Side-chain swaps in a nanobody against a DUF3785 protein

The target was a DUF3785 domain-containing protein from Eubacteriales, possibly one domain of a longer chain. Its site spanned beta strands and adjoining loops, where tyrosines and phenylalanines lay among glutamates and lysines.

Target sequence: MSYKFTFEEKEYDLNEEKLVGFFNDEENEILGIDENKILDMLNNSTEVDFEKTYYKEVCENCLAGKAEKKKVFDYLEYYFYVYSKNGTYVSSNISNEYDGLSFTRLERQKTVDTSYIVTINVCAHCGDFTIEIEKFEL

Starting nanobody sequence: QVQLVETGGGLVQPGGSLRLSCTASGFEIDLGRTTWYRQAPGKQRELVAVISHSGTKANYTDSVRGRFTISRDNTKNMVYLQMNSLKPEDTAVYYCNVGFRFSWGQGTQVTVSS

Predicted starting complex, target first:
């Protein structure tokens, strides 16, 4: 599975070979979600909008900016929310599974009970990326 | 040097207010989201609030919703956490971060006790 996008006239291809880390909240792990599921969510969404950000550590693959002695390094970031019931993925704010109903509405219906923030960071130079999932009790 | 510095903590009585500041040096704070975390003694660091790079979207953990407000002033390279109606359970060291993997600073201590 891959997700392709363009940022500032450069093409990026997020795929299994470019994934350098997948971090599921160690103490509050969400089940039923992996890289392929997240890339599928991105492909089926019209709301994905990566933005430029900085990261304090250089990309270990390409080392872009190290020779110029930069103190922060260029990345692209997109974040969104996923919701679970009894520890297993149910929906997200970018999916159409429940007609875009909010976390509050879904929680009131007892369809979900927990929320997480998902962060995708992409090296702006080589396209290596990480996915990080962290509990965020909305 | 590139760092995030938290200020504005202190000792306050229950029901009081504090305003925390997150100041970036060496880079512009507005290019990514800003997140406030807190860590109470003996507990894991927890997410408190997040604000988008533009300042137009914010979310809060349920225990602070309605009492805390996150905001940004990109002209001052700062993000704020306004904390009202403080409770003893809000006692913690508060940290800010940009994106998700910046090194943690020393934080700012908030103590709520009578």
């Amino acid at each position: 599975m891959s997700y392709k996008f363009t940022f500032e006239e450069k093409e990026y291809d997020l795929n299994e070979e470019k994934l350098v880390g997948f971090f599921n909240d160690e103490e509050n792990e969400i089940l039923g979600i992996d890289e392929n599921k997240i890339l599928d969510m991105l492909n089926n969404s019209t709301e994905v909008d990566f933005e430029k950000t900085y990261y304090k550590e250089v990309c270990e693959n390409c080392l872009a900016g190290k020779a110029e002695k930069k103190k922060v390094f260029d990345y692209l970031e997109y974040y969104f929310y996923v919701y679970s019931k009894n520890g297993t993925y149910v929906s997200s704010n970018i999916s159409n599974e429940y007609d875009g109903l909010s976390f509050t509405r879904l929680e009131r219906q007892k369809t979900v009970d927990t929320s997480y923030i998902v962060t995708i960071n992409v090296c702006a130079h080589c396209g290596d990326f990480t996915i990080e999932i962290e509990k965020f009790e909305l | 040097q590139v760092q995030l510095v938290e200020t504005g903590g202190g000792l306050v009585q229950p029901g009081g207010s504090l305003r925390l500041s997150c100041t970036a040096s060496g880079f512009e704070i507005d290019l990514g989201r800003t997140t406030w975390y807190r860590q109470a003694p003996g507990k894991q660091r927890e997410l408190v609030a997040v604000i988008s790079h533009s300042g137009t979207k914010a979310n809060y953990t349920d225990s602070v919703r309605g009492r805390f407000t996150i905001s940004r002033d990109n002209t001052k390279n700062m993000v704020y956490l306004q904390m009202n109606s403080l409770k003893p359970e809000d006692t913690a060291v508060y940290y800010c971060n940009v994106g998700f993997r910046f090194s943690w600073g020393q934080g700012t201590q908030v103590t709520v006790s009578s």

All structures and binding effects here were computed rather than measured, and could be mistaken. Residues are numbered sequentially along each chain, not by an antibody scheme. Every swap was made in the binder, whose variable loops are CDR1, CDR2 and CDR3. The starting design was the first running best.

1. Leucine 31 to phenylalanine with asparagine 59 to tyrosine gave a binder predicted to be far poorer than the running best. In CDR1, Leu31 had rested on target Tyr54. In CDR2, Asn59 had hydrogen-bonded to target Tyr81 and touched Phe136 and Leu138. The variant could not be placed reliably, so its contacts were unknown, and neither swap could be blamed alone.

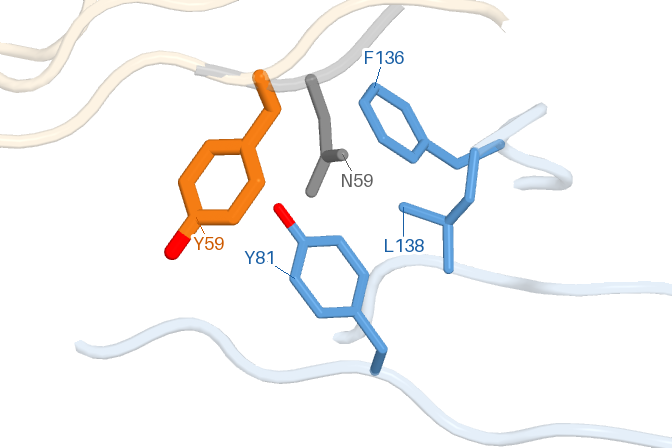
Asparagine 59 to tyrosine beside target Tyr81, Phe136 and Leu138, with the old side chain gray, the new one orange and target residues blue. In every panel, a dashed line is a polar contact in that particular model; the text follows the consensus of the predictions, so the two can differ.

2. Our calculations indicated that glycine 32 to aspartate with serine 103 to methionine strongly disfavored complex formation. Gly32 in CDR1 had grazed target Lys52, Thr53 and Glu77, and Ser103 in CDR3 had brushed target Lys56. No dependable pose emerged, though repulsion between the new aspartate and target Glu77 was one possible cause.

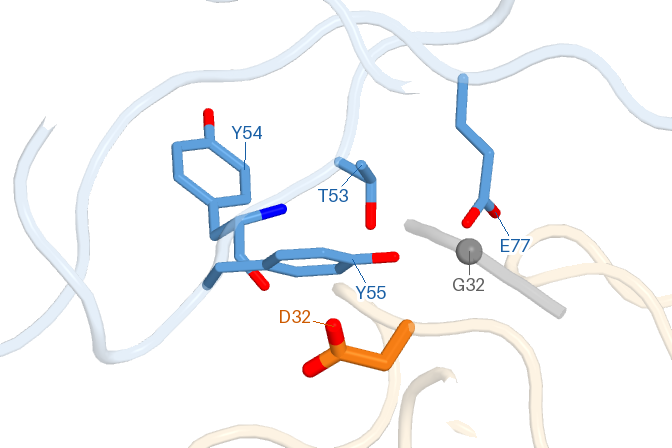
Glycine 32 to aspartate beside target Thr53, Tyr54, Tyr55 and Glu77.

3. After histidine 53 to arginine and phenylalanine 100 to serine, the modelled interface was plausibly as stable as before. In CDR2, Arg53 kept the histidine's contact with target Glu51 but lost its hydrogen bond. In CDR3, Phe100 had lain against target Asn121 and Glu132, whereas Ser100 met target Tyr55. The swaps were not kept.

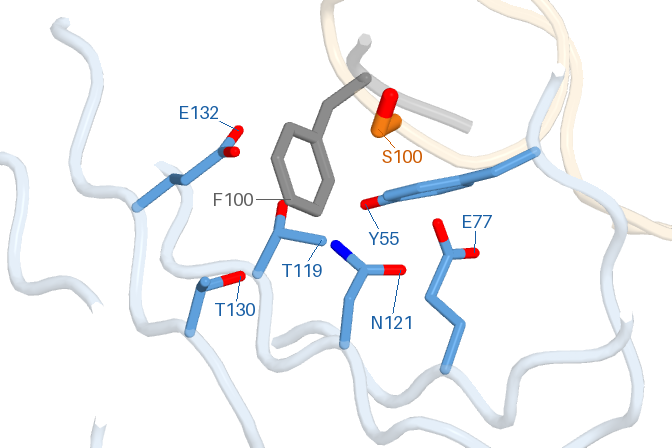
Phenylalanine 100 to serine beside target Tyr55, Asn121 and Glu132.

4. Histidine 53 to lysine, lysine 57 to aspartate and glycine 99 to lysine made a binder expected to be poorer than the running best. Binder His53 had hydrogen-bonded to target Glu51, Lys57 in CDR2 had lacked a steady partner, and Gly99 in CDR3 had just reached target Glu77. With the variant's placement uncertain, contacts could not explain the decline.

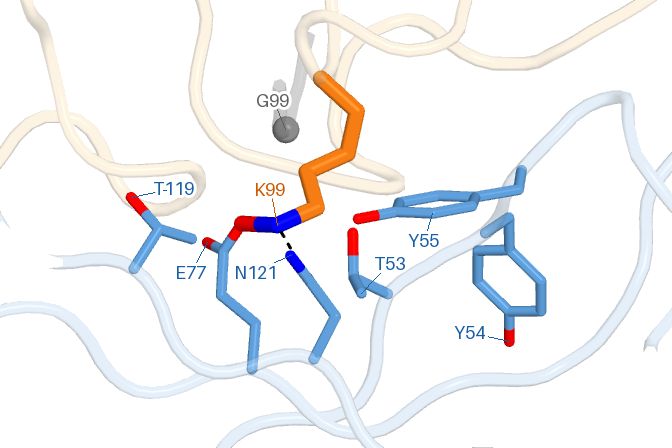
Glycine 99 to lysine beside target Tyr54, Tyr55 and Glu77.

5. Glycine 99 to lysine, phenylalanine 100 to glycine and arginine 101 to leucine were calculated to disfavor the complex strongly. This rewrote the middle of CDR3, removing both the ring that met target Asn121 and Glu132 and the arginine that leaned on target Phe23 and Tyr55. No trustworthy structure showed what replaced those contacts.

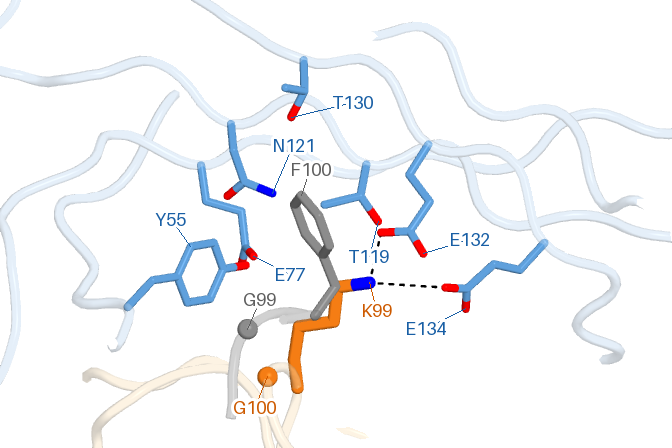
Phenylalanine 100 to glycine and glycine 99 to lysine beside target Tyr55, Glu77, Asn121 and Glu132.

6. With phenylalanine 100 to glycine alone, the predicted interface was much less stable, and the binder found no convincing pose. Serine had been tolerated here alongside another swap in variant 3, so losing the ring may not have been the whole cause. Glycine's flexibility perhaps also unsettled CDR3 in this background.

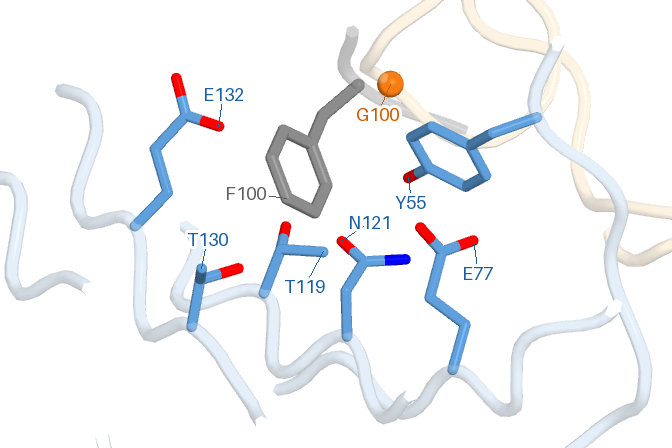
Phenylalanine 100 to glycine beside target Tyr55, Asn121 and Glu132.

7. Valine 50 to tryptophan, histidine 53 to asparagine and phenylalanine 102 to tryptophan yielded a far poorer predicted binder than the running best. Val50 in CDR2 had sat against target Phe136, binder His53 against target Glu51, and Phe102 in CDR3 against target Lys56. The tryptophans may have crowded these contacts, but no reliable pose was available to check.

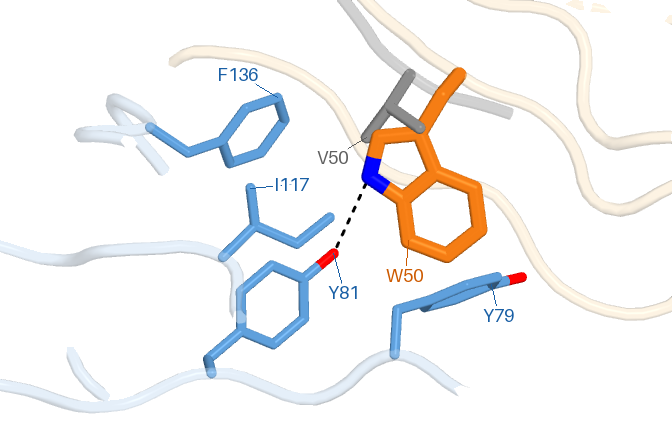
Valine 50 to tryptophan beside target Tyr79, Tyr81, Ile117 and Phe136.

8. Our calculations indicated that serine 52 to threonine disfavored complex formation. Ser52 in CDR2 had only skimmed target Tyr79, and the variant's placement was unresolved. Threonine keeps the hydroxyl but adds a methyl near the backbone, so the position may have had little room for branching.

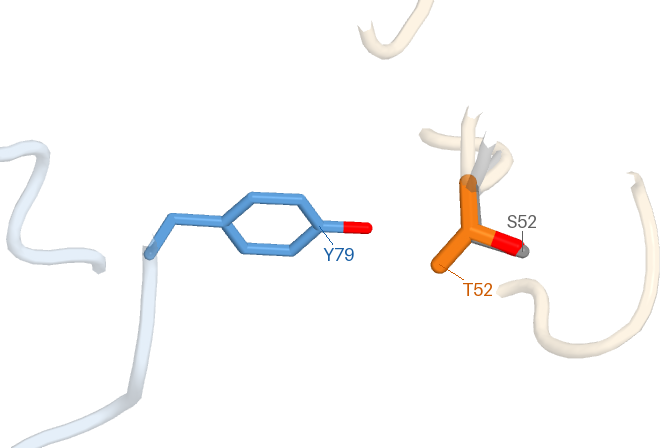
Serine 52 to threonine beside target Tyr79, with the variant laid onto the earlier design's pose.

9. After phenylalanine 27 to alanine and glycine 32 to leucine, the computed interface was far less stable. In CDR1, Phe27 had covered target Val72, while Gly32 had lightly touched target Lys52, Thr53 and Glu77. Lost hydrophobic contact or a greasy leucine among polar groups could have been responsible, but the new geometry remained uncertain.

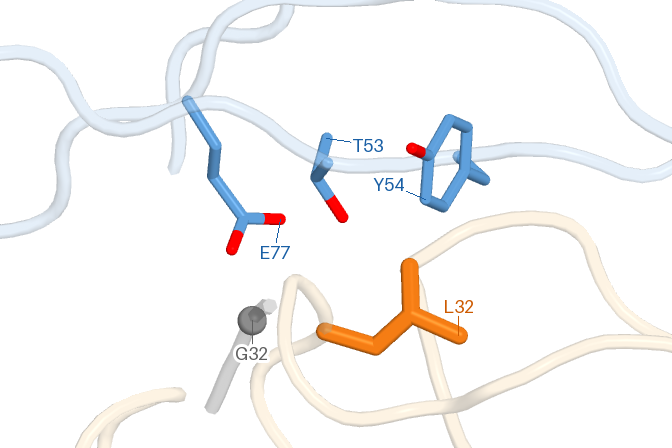
Glycine 32 to leucine beside target Thr53, Tyr54 and Glu77.

10. Arginine 33 to serine with glycine 99 to arginine was predicted to bind far more poorly than the running best. Arg33 in CDR1 had stretched across target Tyr79 and Thr119, hydrogen-bonding to the latter. Serine was probably too short to do the same, although the paired swaps and lack of a credible pose left the cause open.

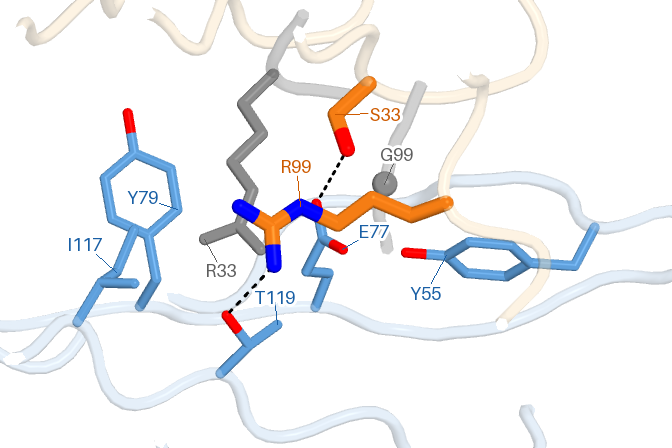
Arginine 33 to serine and glycine 99 to arginine beside target Glu77, Tyr79 and Thr119.

11. Our calculations indicated that leucine 31 to tryptophan with histidine 53 to lysine favored complex formation. Binder Trp31 kept the leucine's contact with target Tyr54, reached target Val72 and made a backbone hydrogen bond to target Thr53. Binder Lys53 hydrogen-bonded to the backbone of target Lys52, replacing the histidine's bond to target Glu51. Elsewhere, binder Thr61 gained contact with target Phe136, while losses included binder Phe27's packing against target Val72. The broad indole plausibly suited the hydrophobic patch, but credit belonged to the pair. This became the running best.

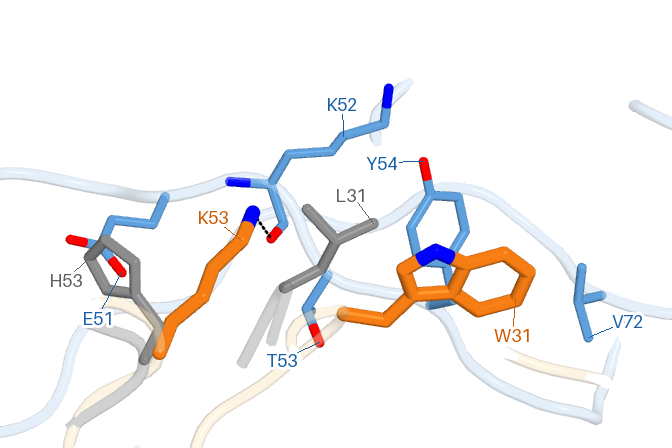
Leucine 31 to tryptophan and histidine 53 to lysine beside target Glu51, Lys52, Thr53, Tyr54 and Val72.

12. After lysine 57 to aspartate, the modelled interface was plausibly more stable. Neither side chain held a steady target contact, so local contacts did not explain the gain. The effect may have been indirect: binder Arg33 gained a salt bridge to target Glu77, and binder Val2 shifted from target Lys56 to Lys71. The swap joined the running best, showing how a useful change can go unnoticed in a group such as variant 4.

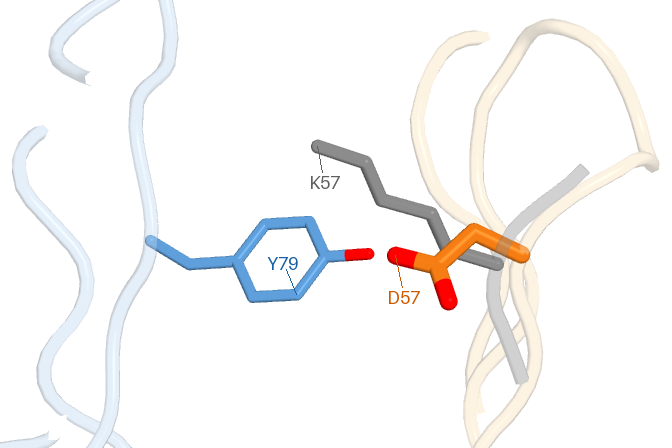
Lysine 57 to aspartate, shown with target Tyr79.

13. Phenylalanine 100 to glycine, in this background, left predicted binding on par with the running best. The ring had lain against target Tyr55, Asn121 and Thr130, whereas glycine only grazed target Glu77. Binder Arg45 also lost a salt bridge to target Glu134. The contrast with variant 6 suggested that the retained swaps had made the binder less dependent on this position. The swap was not carried forward.

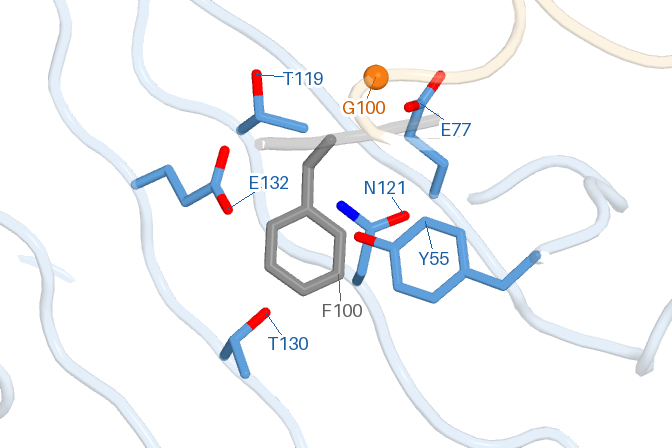
Phenylalanine 100 to glycine beside target Tyr55, Glu77, Asn121 and Thr130.

14. Phenylalanine 27 to arginine, serine 52 to isoleucine and phenylalanine 100 to tryptophan strongly disfavored the complex in our calculations. Binder Phe27 and Ser52 had made only glancing contact with target Val72 and Tyr79, respectively, while binder Phe100 had met target Tyr55, Asn121 and Thr130. Isoleucine branches like the threonine of variant 8, a possible shared fault, but no clear pose supported that reading.

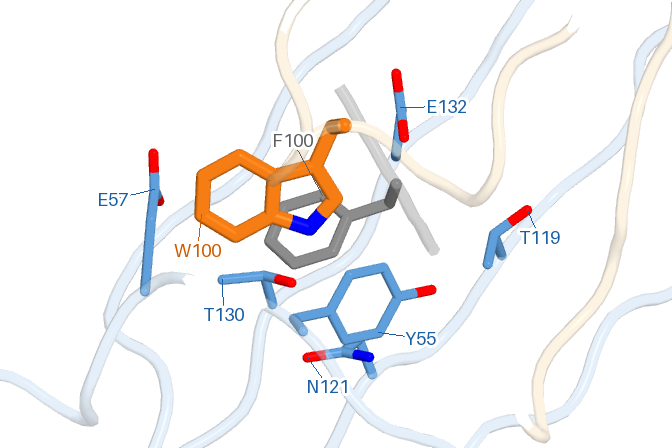
Phenylalanine 100 to tryptophan beside target Tyr55, Asn121 and Thr130.

15. After aspartate 30 to asparagine, serine 52 to alanine and arginine 101 to isoleucine, the predicted interface was less stable. Position 30 in CDR1 lost its faint contact with target Tyr54, while binder Ala52 still skimmed target Tyr79. Binder Arg101 had brushed target Phe23 and Glu132, but isoleucine brushed target Tyr55 and Lys56. The salt bridge from binder Arg45 to target Glu134 vanished, as did binder Asn59's packing against target Tyr81. Removing a positive charge near target Glu132 may have contributed.

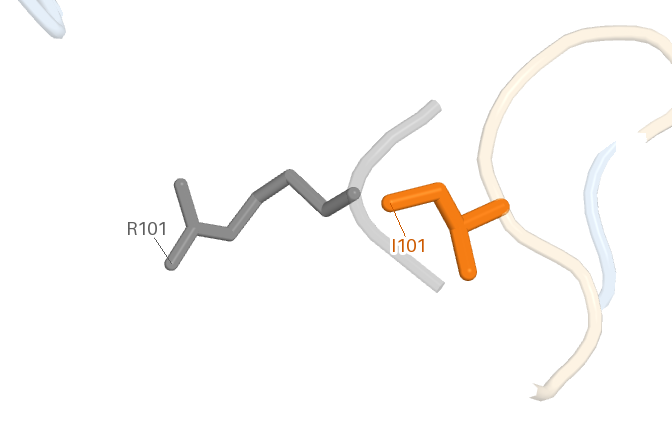
Arginine 101 to isoleucine, with the old binder laid onto the new pose and no target residue close enough to draw.

16. Glycine 99 to arginine gave a binder expected to be far poorer than the running best. The glycine had just touched target Tyr54 and Glu77, and the variant could not be positioned with confidence. Despite that nearby acid, every variant with lysine or arginine here fared worse, suggesting that space or backbone shape mattered more than charge pairing.

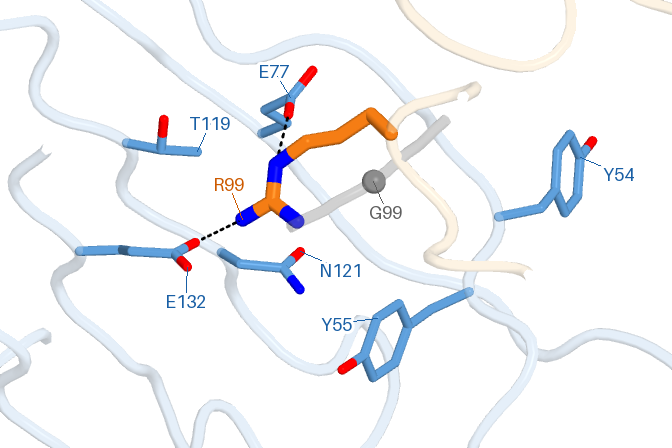
Glycine 99 to arginine beside target Tyr54, Tyr55 and Glu77.

17. Our calculations indicated that isoleucine 29 to phenylalanine, glycine 32 to asparagine and phenylalanine 100 to glycine favored complex formation. In CDR1, Phe29 lost the isoleucine's light touch on target Tyr54. Binder Asn32 hydrogen-bonded to the backbone of target Tyr54, where glycine had only grazed target Thr53. Binder Gly100 gave up the ring's packing and merely brushed target Tyr55. Since that swap alone had been neutral in variant 13, the new hydrogen bond was a plausible but unisolated source of the gain. All three swaps were kept.

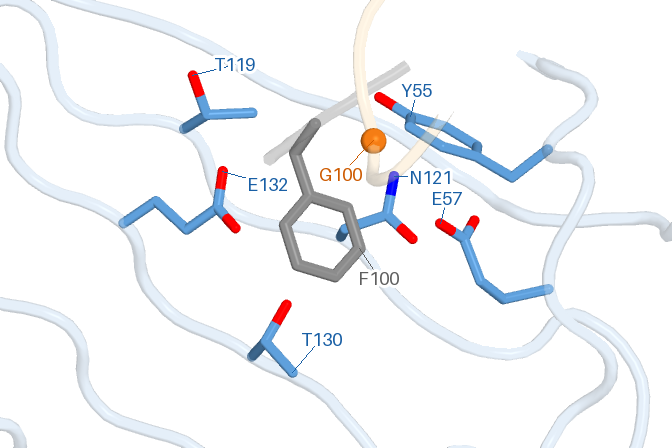
Phenylalanine 100 to glycine beside target Tyr55, Asn121 and Thr130.

Variant 17 was the overall best, carrying Phe29, Trp31, Asn32, Lys53, Asp57 and Gly100. It was predicted to bind far better than the start, with moderate confidence in its modelled interface.

Final sequence: QVQLVETGGGLVQPGGSLRLSCTASGFEFDWNRTTWYRQAPGKQRELVAVISKSGTDANYTDSVRGRFTISRDNTKNMVYLQMNSLKPEDTAVYYCNVGGRFSWGQGTQVTVSS

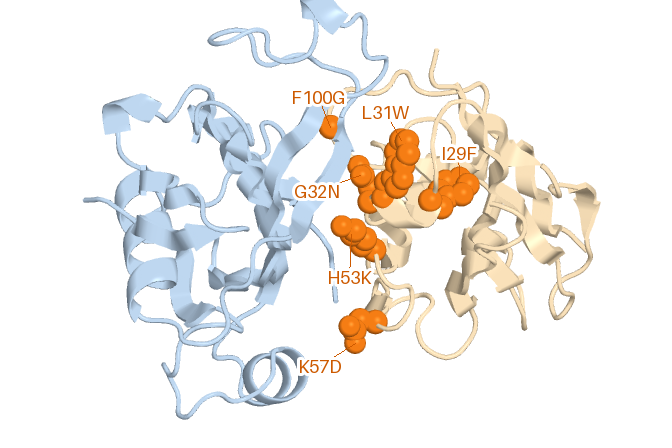
The whole final complex, with the target pale blue, the binder pale orange and side chains that differ from the start as orange spheres.

For this target, the predictions favored a CDR1 with a large aromatic at 31 against target Tyr54 and Val72, a neutral amide at 32 bonding to the target backbone, and arginine at 33 engaging target Glu77, Tyr79 and Thr119. In CDR2 they favored lysine at 53 reaching the target backbone, aspartate over lysine at 57, and asparagine at 59 bonding to target Tyr81. Of these preferences, only the aspartate was tested alone.

Unchanged residues carried much of the remaining modelled interface. Binder Leu47, Val50 and Thr61 offered modest nonpolar surfaces to target Phe136, binder Tyr37 hydrogen-bonded to target Glu134, and binder Asp62 paired backbones with target Glu137. In CDR3, Arg101 lay on target Phe23 and formed a salt bridge with target Glu132, while binder Phe102 covered target Tyr55 and Lys56.

The predictions argued against long basic side chains at binder position 99, branching at 52, and glycine at 100 in the otherwise unchanged starting design. More tentatively, because the swaps came in groups, they disfavored aspartate or leucine at 32, bulky aromatics at 50 or 59, and loss of the arginines at 33 and 101.